Substitutions in a nanobody against a nuclear transport factor 2 family protein

The starting design was a nanobody of 124 residues, modelled against a largely helical patch on a nuclear transport factor 2 family protein from Pseudonocardiaceae. Every structure and every effect on binding described here came from computation rather than experiment.

Target sequence: MTATPREVAHRLVEGISEQRWAELPDLYAEDTVVEQPFNPRPAVLRGRGDLAAHFAAAADRPLRVKAKNVVVHETTDPEVVVMEYDYDVDAQGRTGTVGNVLVLRVRDGRIVSSRDYHDHGAIAAIVAG

Starting nanobody: QVQLVESGGGLVQTGDSLRLSCAASGRTFSDYLMGWFRQAPGKERELVAAIGAKSGVKYYADFAKGRFTISRDNAKNMLYLRMSSLKPEDTAVYYCAAVRKYDSLAGMSNWDYWGQGTQVTVSS

Residues are numbered sequentially along each chain, without an antibody numbering scheme. In CDR2, binder residues 53 to 55 hydrogen bonded to target D60, binder V57 rested against target W21, A22 and A59, and binder Y59 hydrogen bonded to target D26, which also formed a salt bridge with framework K65. Binder L33 in CDR1 and M108 and W111 in CDR3 gathered around target A53. Each candidate was made from the template, meaning the best design so far.

The first candidate combined A to G at position 106 with M to K at position 108 and gave a predicted gain. In CDR3, glycine stayed at the edge of target N39, while lysine gave up methionine's packing against target L45, A53 and H54. Contacts appeared elsewhere, joining binder Y59, Y102 and W111 to target D26, R61 and G49, respectively, so the nanobody may have settled better overall. Both substitutions entered the template.

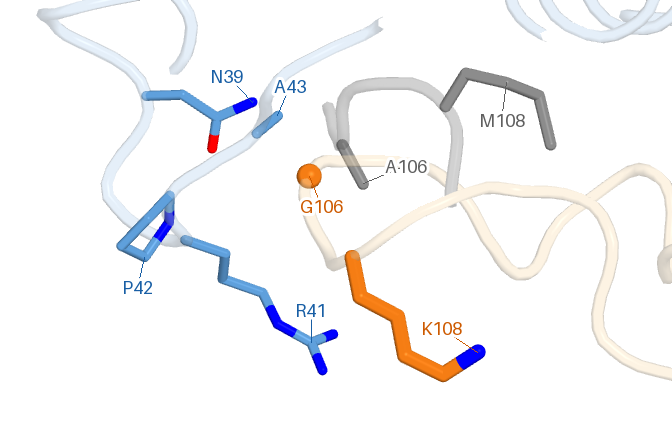
A to G at position 106 and M to K at position 108 near target N39 and R41, with the old binder overlaid on the new pose, old side chains gray, new ones orange and target residues blue. These views use one predicted model apiece and draw its polar contacts as dashes; the text follows the consensus of the predictions, so the two can differ.

Changing A to H at position 53 and K to D at position 101 brought a predicted loss. The histidine added a hydrogen bond to target D60, but the CDR3 aspartate lost lysine's contact with that residue, and binder Y102 left target R61. A negative charge near the acidic D60 may have outweighed the new bond.

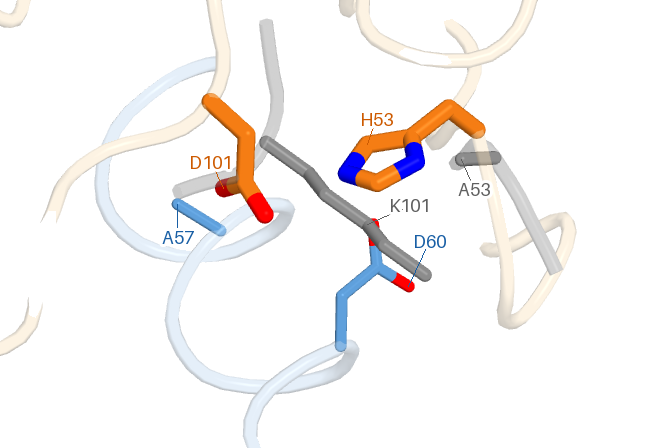
A to H at position 53 and K to D at position 101, with target A57 and D60.

With W to L at position 111, the predicted loss was large. Tryptophan had lain against target G49 and A53 and hydrogen bonded to the G49 backbone. Leucine offers less surface and no side-chain donor, a plausible explanation, although this candidate could not be placed reliably on the target.

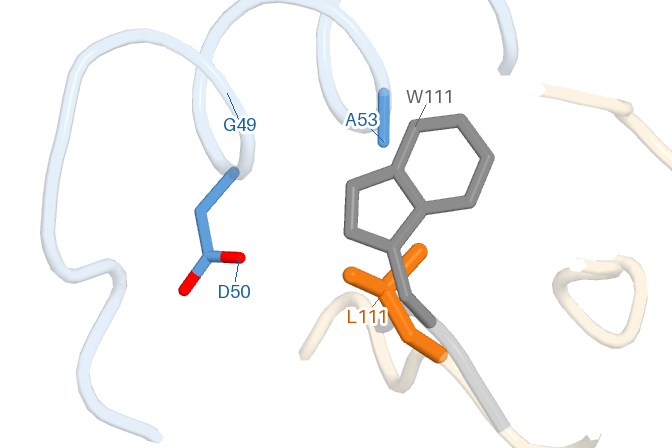
W to L at position 111, with target G49, D50 and A53.

The next candidate paired G to Y at position 52 with W to Y at position 111, for a large predicted loss. No dependable pose emerged. Binder G52 had sat just beside target A56 and D60, where a ring may not fit, and tyrosine may have been unable to reproduce tryptophan's contacts.

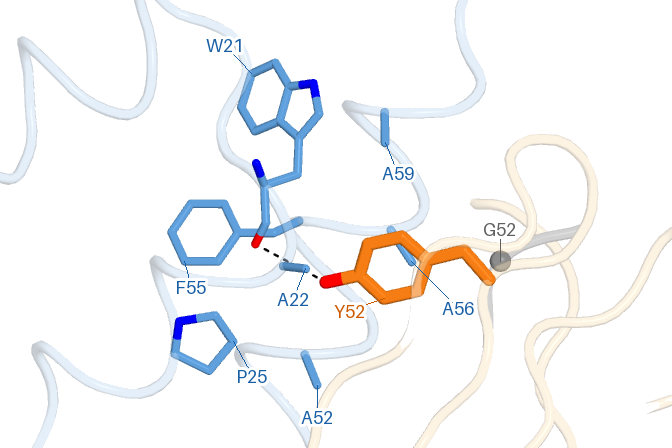
G to Y at position 52, with target W21, F55, A56 and A59.

Substituting K to Y at position 54 led to a predicted loss. Lysine had only grazed target D60, whereas tyrosine packed against it and made a backbone hydrogen bond. These added contacts did not explain the result.

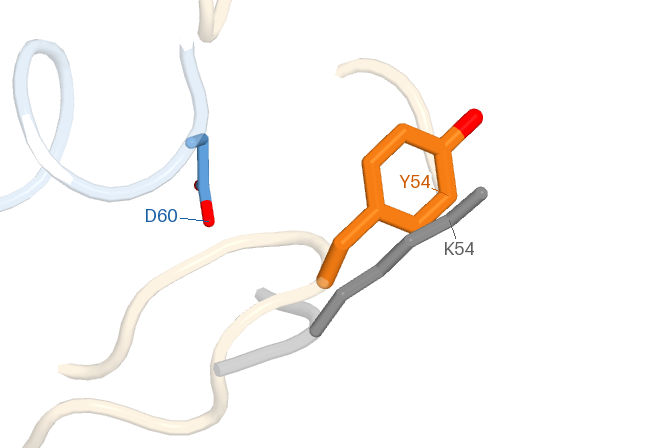
K to Y at position 54, beside target D60.

Together, K to V at position 101 and G to D at position 106 produced a predicted loss. Binder D106 gained a backbone hydrogen bond to target N39, but valine only brushed target D60, and binder Y59 and Y102 lost packing on target D26 and R61. Both candidates lacking binder K101 had now fallen back, suggesting a use for its charge, though each also introduced an aspartate.

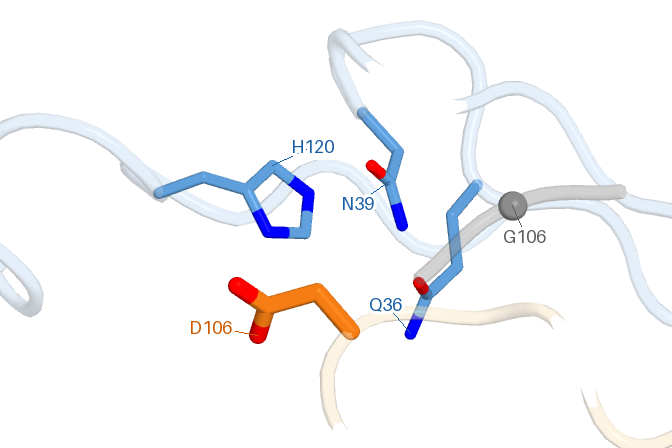
G to D at position 106 near target Q36, N39 and H120, with the old binder overlaid on the new pose.

On its own, G to V at position 52 caused a large predicted loss. As with tyrosine here, the nanobody found no convincing placement. Glycine has no side chain and allows unusual backbone angles, so either tight space near target A56 and D60 or the shape of CDR2 probably called for it.

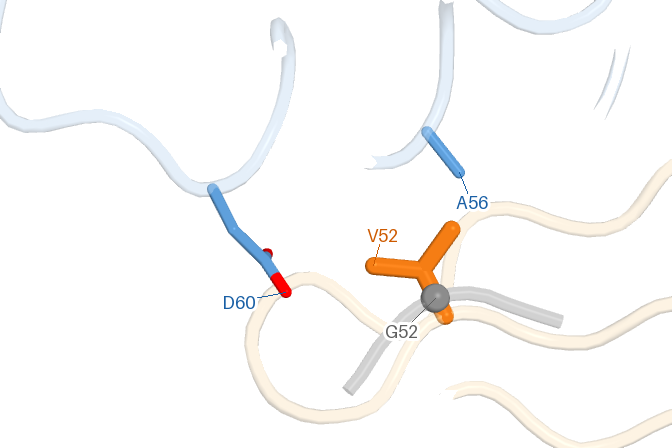
G to V at position 52, with target A56 and D60.

A candidate carrying V to L at position 57 and S to D at position 109 showed a large predicted loss. Leucine kept target W21 but lost A22 and A59, and binder Y59 stopped packing against target D26. The new aspartate lay near target D50. Poorer fit, charge repulsion or both could have been responsible.

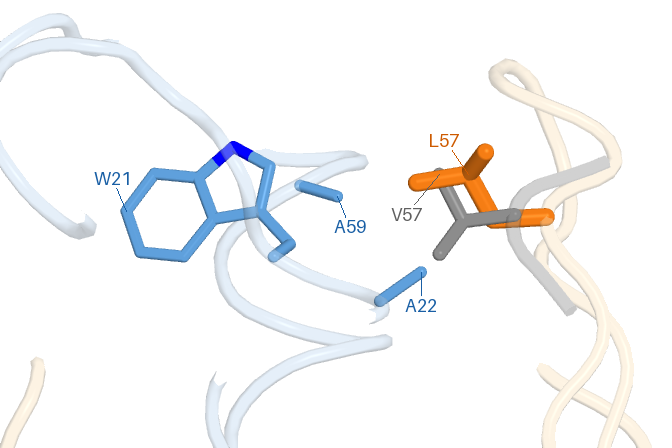
V to L at position 57, with target W21, A22 and A59.

For Y to V at position 59 with Y to M at position 102, the result was a predicted loss. Valine touched target A52 and A56 but gave up P25 and the hydrogen bond to D26. Methionine met target A57, abandoning R61 and a bond to the D60 backbone. Binder V57 and W111 also lost contacts, suggesting a wider loosening.

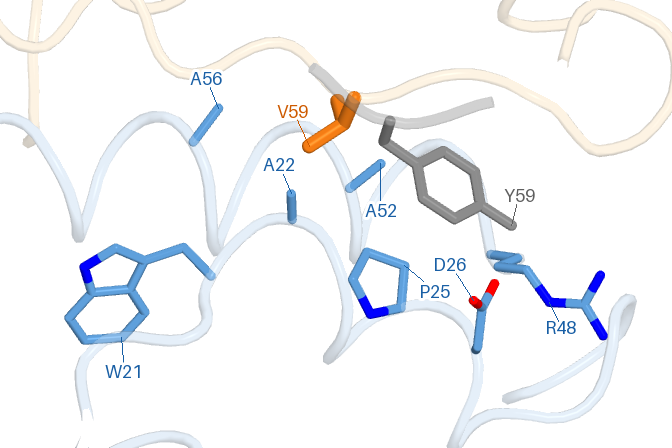
Y to V at position 59, with target P25, D26, A52 and A56.

Changing K to T at position 54 and K to A at position 58 brought a predicted gain. Threonine made a backbone hydrogen bond to target D60, while alanine, like the lysine before it, hardly reached target A22. Tyrosine at position 54 had made the same kind of bond without benefit, so the bond alone was a weak explanation. Both substitutions were carried forward.

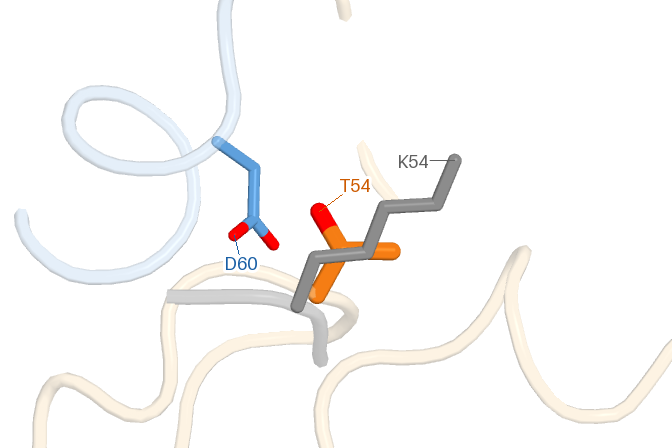
K to T at position 54, beside target D60.

Next came S to R at position 55 with Y to F at position 59, a predicted loss. Arginine traded serine's side-chain bond to target D60 for one to the backbone of target A59. Phenylalanine spread over more nonpolar surface, including target W21 and F55, but had no hydroxyl for D26, and binder V57 lost target W21 and A59. The new packing apparently did not repay what was given up.

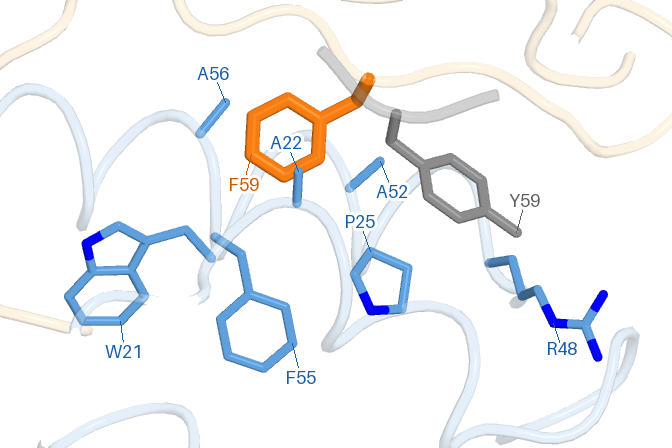
Y to F at position 59, with target W21, A22, P25, A52, F55 and A56.

Combining Y to A at position 59 with N to Y at position 110 gave a large predicted loss. Alanine retained only target A52, the new CDR3 tyrosine found no stable partner, and binder W111 lost its bond to target G49. Removing both ring and hydroxyl at position 59 was a likely contributor, though it was not tested alone.

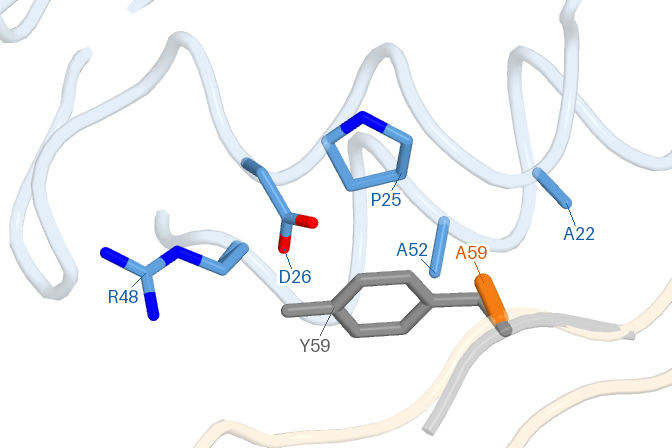
Y to A at position 59, with target P25, D26 and A52.

In CDR1, L to V at position 33 yielded a predicted gain. Both side chains packed against target A53, A56 and A57, so the contacts did not reveal why. The shorter valine may have fitted this alanine-rich helix face more comfortably. It joined the template.

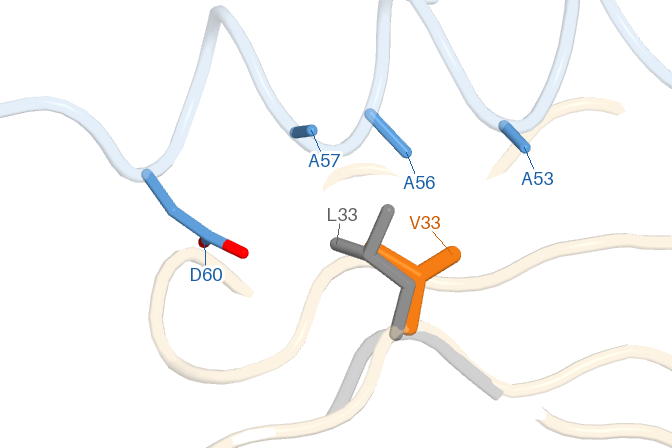
L to V at position 33, with target A53, A56 and A57.

With S to A at position 104 and N to G at position 110 came a predicted gain. The pose shifted. Where serine had skimmed target R61 and H120, alanine packed against target A53 and made a backbone hydrogen bond to H54. Glycine replaced asparagine's bonds to target V44 and D50 with a backbone bond to D50, and binder L105 newly engaged target H54, A57 and A58. Smaller side chains may have let CDR3 lie closer to the helix, and both were kept.

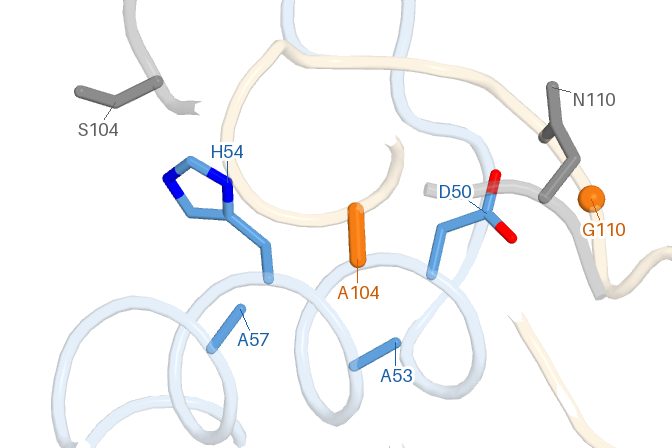
S to A at position 104 and N to G at position 110 near target D50, A53, H54 and A57, with the old binder overlaid on the new pose.

Reverting T to K at position 54 left predicted binding essentially unchanged. Threonine's side-chain bond to target D60, present in this template, disappeared while the backbone bond remained. This hinted that the earlier paired gain owed something to position 58, although the template had changed since. Threonine stayed.

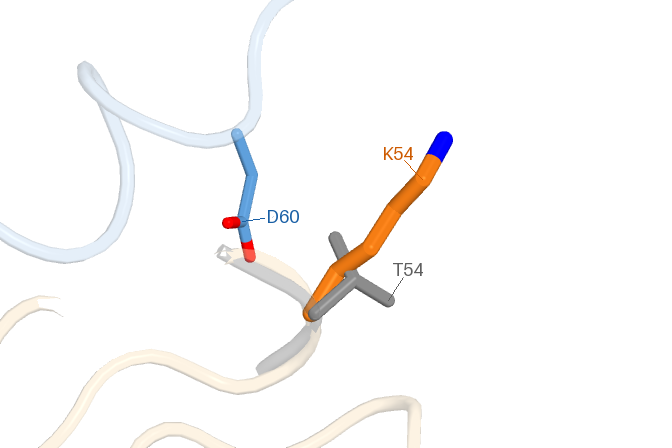
T to K at position 54, beside target D60.

The best design was therefore the template carrying V33, T54, A58, A104, G106, K108 and G110. It showed a large predicted gain over the start and a confidently modelled interface.

Final nanobody: QVQLVESGGGLVQTGDSLRLSCAASGRTFSDYVMGWFRQAPGKERELVAAIGATSGVAYYADFAKGRFTISRDNAKNMLYLRMSSLKPEDTAVYYCAAVRKYDALGGKSGWDYWGQGTQVTVSS

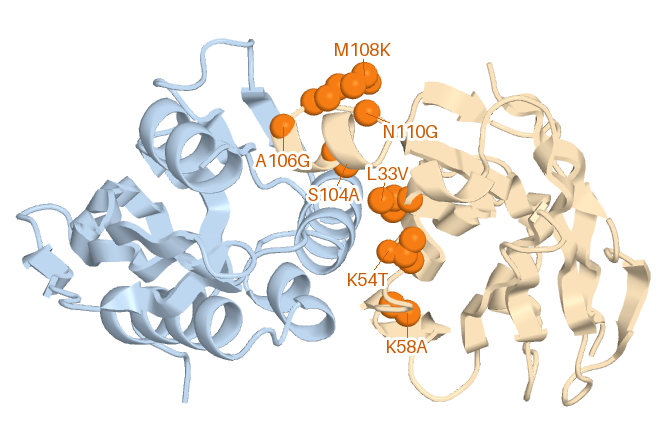
The final complex, with the target pale blue, the binder pale orange and side chains that differ from the start as orange spheres.

The predictions favored a binder with a few anchors and compact residues around them. On the binder, the anchors were tryptophan at position 111 against target G49 and A53, tyrosine at 59 with its hydroxyl on target D26, and the backbone of positions 53 to 55, with serine at 55, around target D60. Valine at binder positions 33 and 57 suited the nonpolar patches, and glycine was preferred at 52. In CDR3, the favored pairs were alanine at 104 with glycine at 110, and glycine at 106 with lysine at 108, in a loop that bonded largely through its backbone to target N39, V44, D50 and H54.

The clearest things to avoid in the binder were bulk at position 52, leucine at 111 and tyrosine at 54. Paired substitutions argued less directly against removing the tyrosines at 59 and 102, lengthening the side chains at 55 and 57, or adding acidic residues near target D50 and D60.